The target was a CBS domain-containing protein from Microbulbifer.

Target sequence: MKNLNVLQLHEFDKLVFPDEFSELSLDSPALSFMSDFKSHHPALLTRSVSALDAAQVMQAGHLSALLVLDREGVFTGLLTADDISYQRVMQRVAEGVPRQELTVGDLMRARSELKILSYQQVEKSSIRDVLEAMRRQGQRDCLVVDLHNHHVRGLICASEVGKRLHADIQINAVPTFADIQRAVSPAH

Starting antibody Fv, with heavy and light chains each numbered sequentially: VH: QVQLQESGGGLVNLGGSMTLSCVASGFDSLFDILSWVRQTPEKTLELVAAIFLGLNLTYYPDTLKGRVTISRDNAKKTLYLQMSSLNFEDTALYYCARLRLEDSYFDYWGQGTTVTVSS VL: DIELTQSPPSLPVSLGDQVSISCRSSQSYSSYLASYYLHWYLQKPGQSPKLVIYKVSNLASGVPDRFSGSGSGTDFTLKISRVAAEDLGLYFCSQRLFLSYTFGSGTKLEIK

This is the structural model for those sequences.
């Protein structure tokens, strides 16, 4: 049982508001940048949904990522806004699939292609540590997995990290973790 | 195996509020879109609300936005429709119906529950 | 904002007749998916609507092959080659555009 000291409010104690905590840095906890599935229901879709419908639904719901299941409820992949971008869709069309016939399953990154970090390590890490670990992976996002319980616990997206760190991104494509690290790290 | 059963209809006063229920079982609730579709006395069909269960995303037609709320109690497998500021145009037979996004048609419908708005 | 106008609103028939029901979409800039998500339902008296044709031309499970659907762009047609008694009732087309769902004005198929 933990002992708690009950204290009196001092005249110097001040209210704070969310805006005073909105600034994040490379030294901020990595979990501050994670979409935490313990706290929020992940957005789910089946692999057979059309890519056009998925894009419309993501836009309407302001969703940046979807976890993709098969009809049996098995997790099969990840779909992000980058995966359904015009560039990615046209790449698949050039490979011979009509645009209206493209599905979430055609564009998603399959389970075997996904890179992960352990929740146990991430919860003790800064976002700087995540950027360094993912630097050479060429990835735009990573899943965070609780290896003890075998739970997919959350998702970290490089674009969201860059946005919240106010990184100056000067490329026309969705950035990788390496792109973010270069943008926010001091020159050496 | 799939079952939809509406309830909660009846007579309601102009400007009043009402909640309809639909027990929806036999679905893969993570992937289904559950909805309320109403049929007026003139037999016109219109979508009232939909909820995308796997996305936790709701949809309302512009003409009904602000007056209706759809929700789902997953433990009870029950879909709800809350309506407020009822007017005479809300008099209708209310169906609970299911569709999937990849198909985009209603494949299961309940029996309907009637709402009558009176003065 | 899509309106689906069906014609005729009422269609008196004799059993065995060949009939056509028309559905016209008001959308002038519809997406490819809006055109493909056109469906037809039959509502028999005292019953809920049941799917007859999905995605313009595909027969729903258990629907006899005397039914057919066709169309493109803004104009769609349901045909019945030989009307049976079980085909009588109220027909609706429907179309999905983005997250919205619209039903047609309805066509009543009834005996003369």
């Amino acid at each position: 049982m933990k002992n708690l000291n009950v204290l009196q409010l001092h005249e110097f104690d001040k209210l704070v508001f969310p805006d005073e905590f909105s600034e994040l840095s490379l030294d901020s906890p990595a979990l501050s940048f994670m979409s935490d599935f313990k706290s929020h229901h992940p957005a789910l879709l089946t692999r057979s949904v059309s890519a056009l419908d998925a894009a419309q639904v993501m836009q309407a719901g302001h969703l940046s990522a979807l976890l993709v299941l098969d009809r049996e409820g098995v997790f099969t992949g990840l779909l992000t806004a980058d995966d359904i971008s015009y560039q990615r869709v046209m790449q698949r069309v050039a490979e011979g699939v009509p645009r209206q016939e493209l599905t979430v399953g055609d564009l998603m990154r399959a389970r075997s292609e996904l890179k992960i970090l352990s929740y146990q390590q991430v919860e003790k890490s800064s976002i700087r540590d995540v950027l360094e670990a993912m630097r050479r992976q060429g990835q735009r996002d990573c899943l965070v997995v609780d290896l003890h319980n075998h739970h997919v616990r959350g998702l970290i997206c490089a674009s969201e990290v860059g946005k919240r760190l106010h990184a100056d991104i000067q490329i026309n494509a969705v950035p990788t973790f390496a792109d973010i690290q270069r943008a926010v790290s001091p020159a050496h | 195996q799939v079952q939809l059963q509406e309830s909660g209809g009846g007579l309601v006063n102009l400007g009043g509020s009402m909640t309809l229920s639909c027990v929806a079982s036999g679905f893969d609730s993570l992937f289904d879109i559950l909805s309320w579709v109403r049929q007026t006395p003139e037999k016109t069909l219109e979508l009232v609300a939909a909820i995308f269960l796997g996305l936790n995303l709701t949809y309302y037609p512009d003409t009904l936005k602000g007056r209706v709320t759809i929700s789902r109690d997953n433990a009870k497998k029950t879909l709800y429709l809350q309506m407020s500021s009822l007017n005479f145009e809300d008099t209708a037979l209310y169906y609970c119906a299911r569709l999937r996004l990849e198909d985009s048609y209603f494949d299961y419908w309940g029996q309907g529950t009637t709402v009558t708005v009176s003065s | 904002d899509i309106e689906l106008t069906q014609s005729p609103p009422s269609l008196p028939v004799s059993l065995g007749d060949q009939v056509s029901i028309s559905c016209r979409s008001s959308q002038s800039y519809s997406s490819y998916l809006a055109s493909y998500y056109l469906h037809w339902y039959l509502q028999k008296p005292g019953q809920s609507p049941k799917l007859v044709i999905y995605k313009v031309s595909n027969l729903a499970s258990g629907v006899p092959d005397r039914f057919s659907g066709s169309g493109s762009g803004t104009d769609f047609t349901l045909k019945i080659s030989r009307v049976a008694a079980e085909d009588l009732g109220l027909y609706f087309c429907s179309q999905r555009l983005f997250l919205s769902y619209t039903f047609g004005s309805g066509t009543k198929l009834e005996i003369k």

All structures and binding outcomes here came from computational prediction, and none was measured.

## Round 1: heavy 100

Heavy Arg100→Ile replaced a CDR-H3 residue that sat near another positive charge, target Arg71. The predicted grip on the target neither tightened nor loosened, so the starting design remained the parent. Ile100 made no consistent contact, and the apparent charge repulsion had probably cost little.

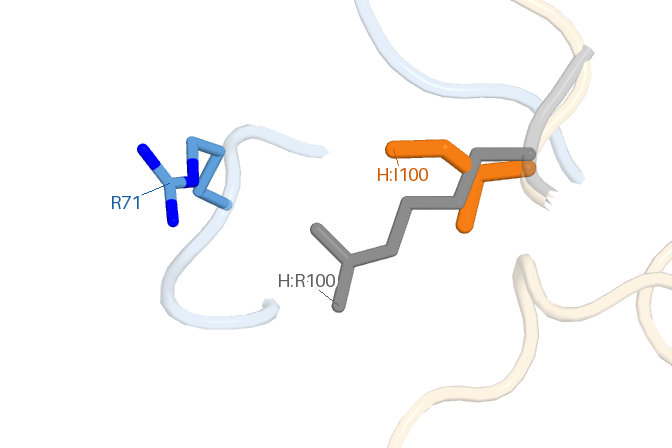
Heavy Arg100→Ile near target Arg71, with the old side chain in gray, the new one in orange and target residues in blue. The close-ups each come from a single predicted structure, whose polar contacts are dashed; the description keeps to bonds found in a majority of the models.

## Round 2: heavy 104

Heavy Ser104→Glu changed a CDR-H3 residue with no stable target contact. Carrying it, the binder was predicted to bind better and became the new parent.

Glu104 lay near target Asp53, a pairing of like charges that did not explain the gain. The pose shifted, however. Heavy Phe31 picked up target Leu44 and Leu45 while leaving Leu69, and heavy Phe52 took over target Val57 from heavy Leu55. Heavy Gly54 lost its backbone hydrogen bond to target Leu44. The benefit may have come from this repacking.

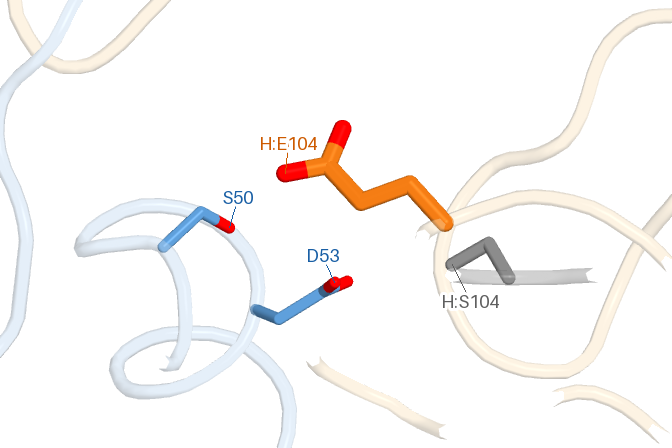
Heavy Ser104→Glu with target Ser50 and Asp53.

## Round 3: heavy 30 and 52

Heavy Leu30→Ile and heavy Phe52→Leu came together. Leu30, in CDR-H1, had grazed target His41 and Leu44, while Phe52, in CDR-H2, had rested against target Val57. The pair was predicted to disfavour binding and was dropped.

Ile30 packed against target Leu44, but Leu52 hardly reached Val57. Light Tyr29 and Tyr32 lost contacts, while light Tyr36 and Tyr37 gained some. Losing the aromatic ring's reach was a plausible cause, though neither mutation was tested alone.

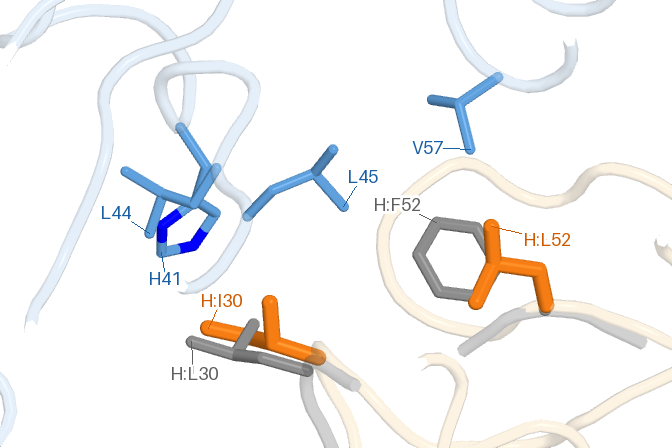
Heavy Phe52→Leu and Leu30→Ile with target His41, Leu44, Leu45 and Val57.

## Round 4: heavy 102

Heavy Glu102→Asp shortened a CDR-H3 side chain that hydrogen-bonded to target Ser48 and lay against Ser48 and Val49. This variant roughly matched the parent in predicted binding and was not kept. Asp102 preserved those contacts and added a hydrogen bond to target Thr46, suggesting that either acid suited these hydroxyl-bearing neighbours.

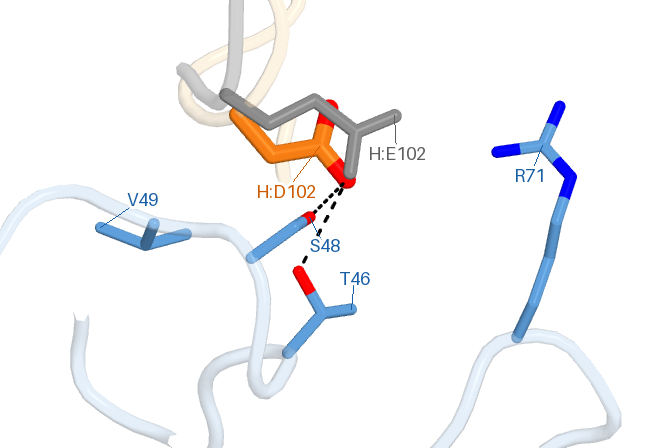
Heavy Glu102→Asp with target Thr46, Ser48, Val49 and Arg71.

## Round 5: heavy 104 and light 98

Heavy Glu104→Phe removed the charge near target Asp53, and light Phe98→Leu replaced a CDR-L3 ring lying across target Gln56 and Val57. The modelled grip loosened, and the parent stayed.

Phe104 found no lasting contact, and Leu98 kept only Gln56. The pose shifted, bringing some new contacts but separating heavy Phe52, Leu57 and Leu101 from target Val57, Ala60 and Asp53, respectively. Either the smaller side chain at light 98 or the loss of the helpful glutamate could have been responsible.

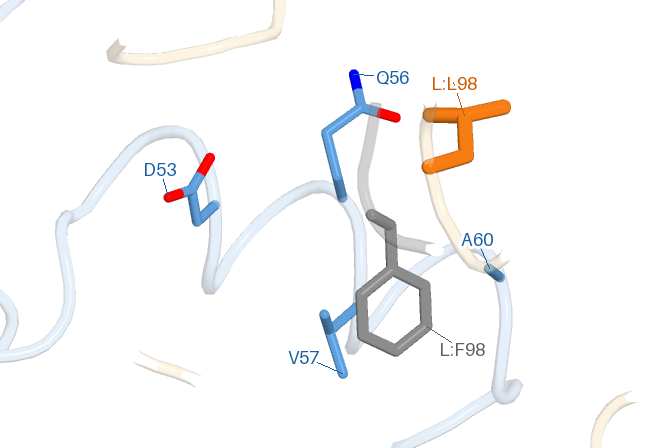
Light Phe98→Leu with target Asp53, Gln56, Val57 and Ala60.

## Round 6: heavy 99 and 101

Heavy Leu99→Val and heavy Leu101→Ile both altered CDR-H3. Leu99 had no regular target contact, while Leu101 touched target Val49 and Asp53. With both mutations, the binder was expected to bind better than the parent, and both were carried forward.

Val99 stayed off the target, and Ile101 settled against target Leu45 and Val49. Heavy Phe52 also reached Leu45, although light Tyr32 lost a backbone hydrogen bond to target Arg99. Better hydrophobic packing around Leu45 seemed likely, but an indirect contribution from Val99 could not be excluded.

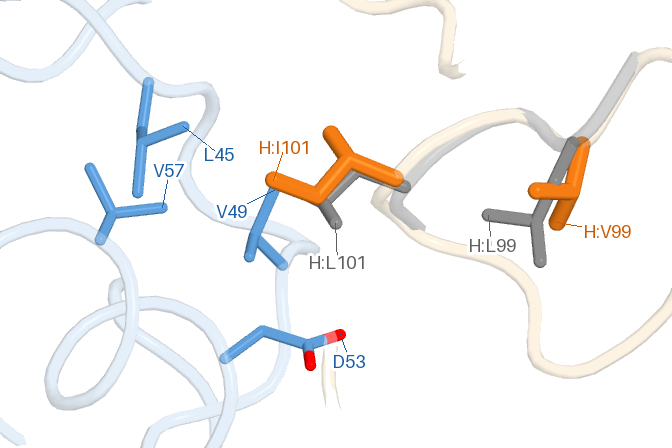
Heavy Leu101→Ile and Leu99→Val with target Leu45, Val49, Asp53 and Val57.

## Round 7: heavy 102, light 37 and 97

Heavy Glu102→Asp returned alongside light Tyr37→Ile and light Leu97→Val. Glu102 had hydrogen-bonded to target Thr46 and Ser48 and touched Val49. Tyr37, in CDR-L1, had brushed target Gln100 and Glu101, and Leu97, in CDR-L3, had packed against target Leu52 and Gln56. Binding was predicted to be favoured, and the triple mutant became the parent.

Asp102 hydrogen-bonded to Thr46 and nestled against Thr46 and Val49. Ile37 only skimmed Leu52, and Val97 kept both existing partners. Light Tyr32 gained packing on target Ile84 and recovered its bond to target Arg99. Since Asp102 alone had been neutral in an earlier parent, the light mutations may have helped by letting CDR-L1 settle, but the credit could not be assigned.

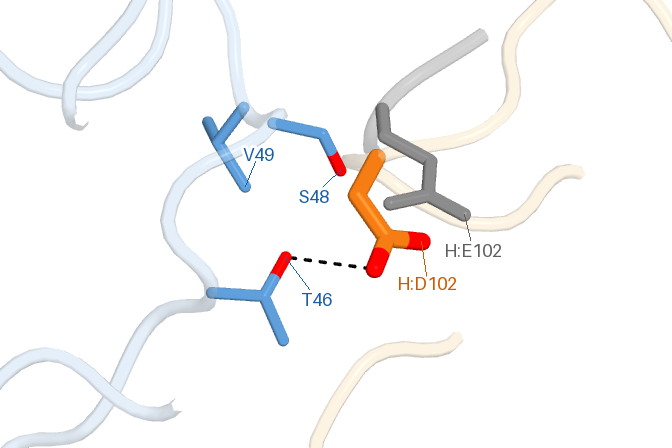
Heavy Glu102→Asp with target Thr46, Ser48 and Val49.

## Round 8: heavy 102 and light 32

Heavy Asp102→Leu was paired with light Tyr32→Leu. Asp102 had held target Thr46 and Val49. Tyr32, in CDR-L1, had packed against target Ile84, Ser85, Tyr86 and Val89, hydrogen-bonded to the Ile84 backbone and used its own backbone to bond with target Arg99.

This variant fell far short of the parent in predicted binding and was discarded. No reliable pose emerged, so its contacts could not be read. Leucine has no side-chain hydrogen-bonding group, and two polar anchors had probably been removed at once.

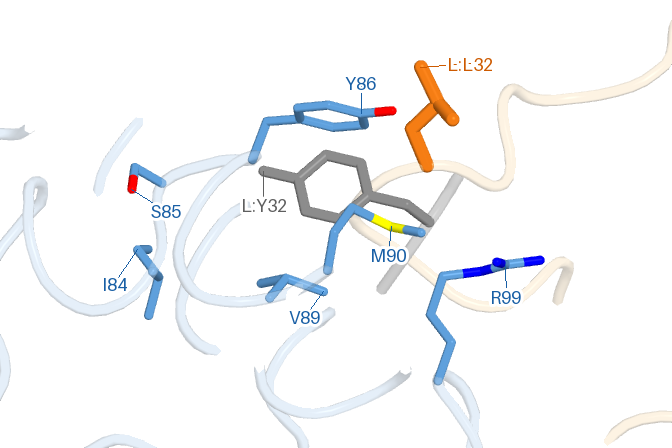
Light Tyr32→Leu with target Ile84, Ser85, Tyr86, Val89, Met90 and Arg99.

## Round 9: heavy 101 and 102, light 98

The mutations were heavy Ile101→His, heavy Asp102→Arg and light Phe98→Ile. Ile101 had touched target Leu45, Val49 and Asp53, and Asp102 had bonded to target Thr46. Phe98 had covered target Gln56 and Val57, with a backbone hydrogen bond to Asp53.

The predicted grip loosened sharply, and the parent was retained. Again the pose was too uncertain to interpret. A polar ring on a hydrophobic patch, a long cation replacing a short acid and a lost aromatic surface were all possible causes.

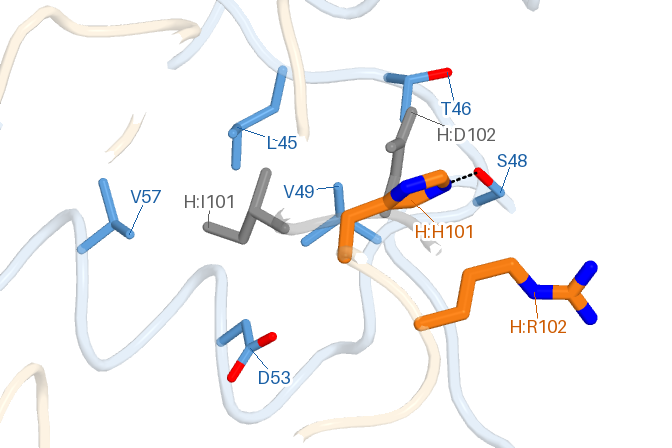
Heavy Ile101→His and Asp102→Arg with target Leu45, Thr46, Ser48, Val49, Asp53 and Val57.

## Round 10: light 36

Light Tyr36→Leu changed a CDR-L1 residue that just brushed target Gln100. Carrying it, the binder was predicted to bind much like the parent, which stayed. Leu36 grazed target Gln100 and Glu101. Heavy Asp103 gained a salt bridge to target Arg71, while heavy Ile101 left target Asp53. The tyrosine ring appeared dispensable.

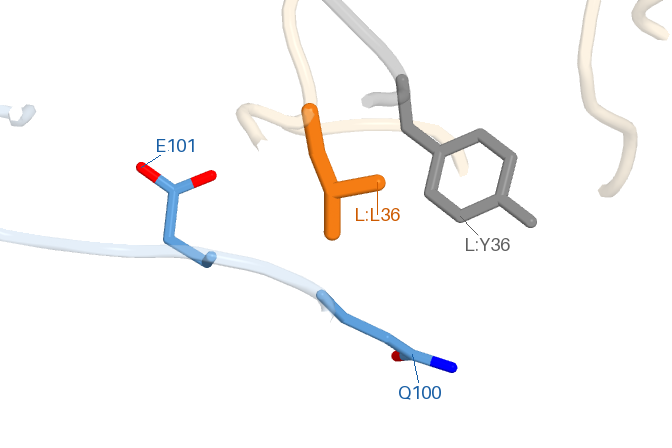
Light Tyr36→Leu with target Gln100 and Glu101.

## Round 11: heavy 102 and light 29

Heavy Asp102→Ile replaced the partner of target Thr46 and Val49, and light Tyr29→Gln replaced a CDR-L1 ring resting on target Leu52. Binding was predicted to be strongly disfavoured, and neither was kept.

Ile102 retained Val49 but lost the Thr46 hydrogen bond, and Gln29 made no persistent contact. Heavy Phe31 and Phe52 also left target Leu44 and Leu45, respectively. The lost polar bond, the lost cover over Leu52 or both could explain the decline.

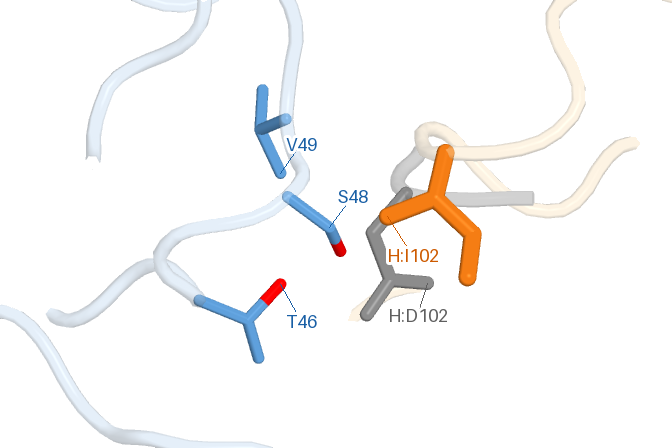
Heavy Asp102→Ile with target Thr46, Ser48 and Val49.

## Round 12: heavy 52 and light 97

Heavy Phe52→Ile came with light Val97→Ile. Phe52 had leaned on target Leu45, and Val97 on target Leu52 and Gln56. The variant greatly underperformed the parent in modelled binding and was set aside.

Neither isoleucine held a steady contact. Heavy Leu55 gained target Val57, but light Tyr32 lost packing on target Ile84 and light Phe98 lost its bond to target Asp53. As in round 3, heavy 52 may have needed its ring. Light 97 had accommodated both leucine and valine, so size alone was an unlikely explanation there.

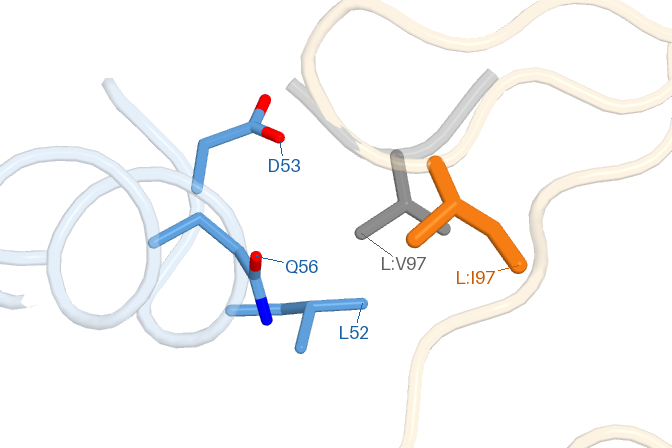
Light Val97→Ile with target Leu52, Asp53 and Gln56.

## Round 13: heavy 101 and light 29

Heavy Ile101→Asn and light Tyr29→Val replaced residues that had packed against target Leu45, Val49 and Asp53, and against target Leu52, respectively. The computed grip became much looser, leaving the parent in place.

Asn101 kept only Val49, and Val29 had no stable partner. Heavy Phe52, Leu57 and Asp102 lost contacts too. A polar amide probably suited the hydrophobic patch poorly, and valine may have been too short to reach Leu52.

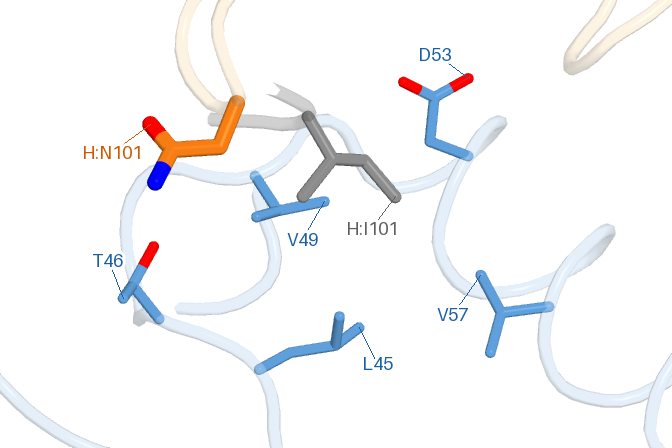
Heavy Ile101→Asn with target Leu45, Thr46, Val49, Asp53 and Val57.

## Round 14: light 36

Light Tyr36→Ile revisited the residue that lightly touched target Gln100. With it, the binder was expected to bind about as well as the parent, and it was not adopted. Ile36 made no regular contact, again suggesting that this position contributed little.

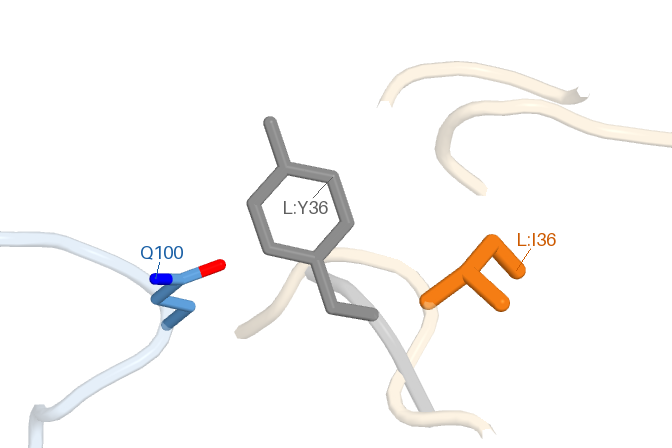
Light Tyr36→Ile with target Gln100.

## Round 15: heavy 57 and 104, light 32

Heavy Leu57→Tyr, heavy Glu104→Asp and light Tyr32→His were combined. Leu57, in CDR-H2, had lain against target Ala60 and Gly61, and Glu104 near target Asp53. Tyr32 had engaged target Ile84, Ser85, Tyr86, Val89 and Arg99. Binding was predicted to be heavily disfavoured, and all three were dropped.

Tyr57 kept only Ala60, Asp104 remained near Asp53, and His32 held none of the tyrosine's contacts. Heavy Phe52, Leu55 and Ile101 each lost a contact as well. The smaller ring at light 32 was the leading suspect, though it was not isolated.

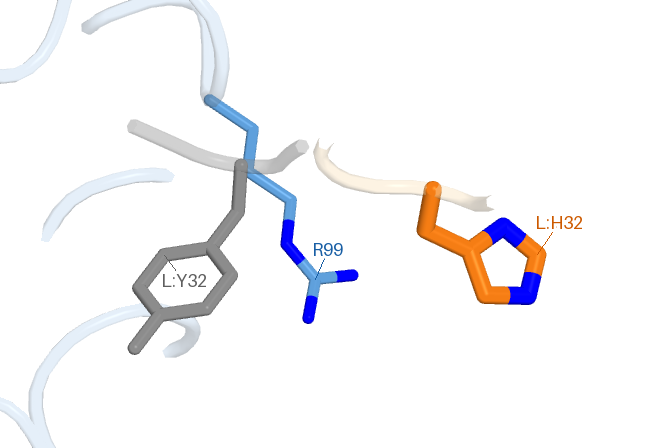
Light Tyr32→His with target Arg99, the old binder overlaid on the new pose.

## Round 16: light 36

Light Tyr36→Arg put a positive charge where tyrosine had skimmed target Gln100. This variant was about level with the parent in predicted binding and was not kept. Arg36 formed a backbone-to-backbone hydrogen bond with Gln100 and packed against target Glu101. Light Ser35 gained target Leu52, while light Tyr32 lost packing on target Ile84. Extra contacts at this edge apparently added little.

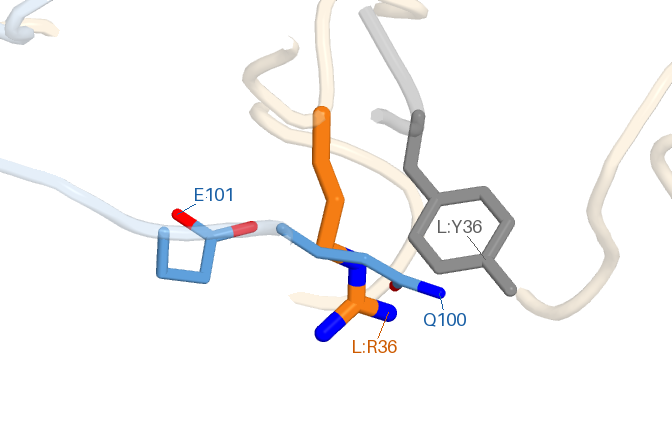
Light Tyr36→Arg with target Gln100 and Glu101.

## What the predictions favour

The best design came from round 7, with a confidently modelled interface and far better predicted binding than the start. It carried heavy Leu99→Val, Leu101→Ile, Glu102→Asp and Ser104→Glu, plus light Tyr37→Ile and Leu97→Val.

Final sequence: VH: QVQLQESGGGLVNLGGSMTLSCVASGFDSLFDILSWVRQTPEKTLELVAAIFLGLNLTYYPDTLKGRVTISRDNAKKTLYLQMSSLNFEDTALYYCARVRIDDEYFDYWGQGTTVTVSS VL: DIELTQSPPSLPVSLGDQVSISCRSSQSYSSYLASYILHWYLQKPGQSPKLVIYKVSNLASGVPDRFSGSGSGTDFTLKISRVAAEDLGLYFCSQRVFLSYTFGSGTKLEIK

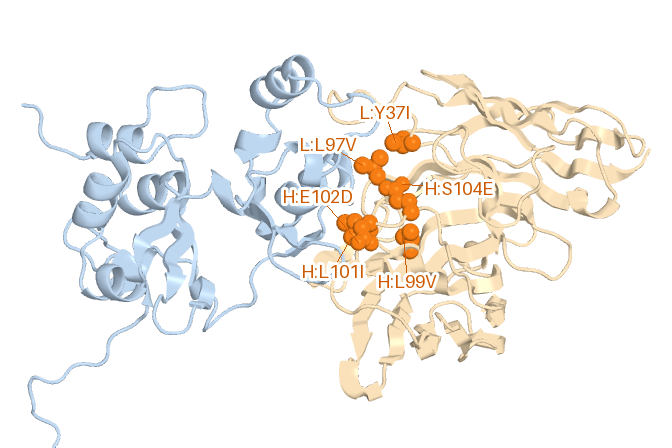
The final complex, with the target in pale blue, the binder in pale orange and side chains differing from the start as orange spheres.

The predictions favoured hydrophobic cover over target Leu44, Leu45 and Val49, supplied by aromatic heavy Phe31 and Phe52 and aliphatic heavy Ile101. Beside these, heavy 102 suited an acid, Asp or Glu, able to hydrogen-bond with target Thr46 or Ser48. Heavy Glu104 helped despite the nearby like charge, perhaps through the pose.

On the light chain, Tyr29, Leu33, Ala34 and Val97 surrounded target Leu52, and Phe98 covered target Gln56 and Val57. Light Arg96, never mutated, formed a salt bridge with target Asp53. Light Tyr32 supplied both a broad ring and hydrogen bonding around target Ile84 to Val89. Light 36 tolerated varied side chains, and heavy 100 accepted isoleucine, without predicted gain.

The predictions argued against smaller replacements for heavy Phe52 or light Tyr29, Tyr32 and Phe98, polar residues at heavy 101, and hydrophobic or positive residues at heavy 102. Each of those warnings came from combined mutations, so the individual costs remained uncertain.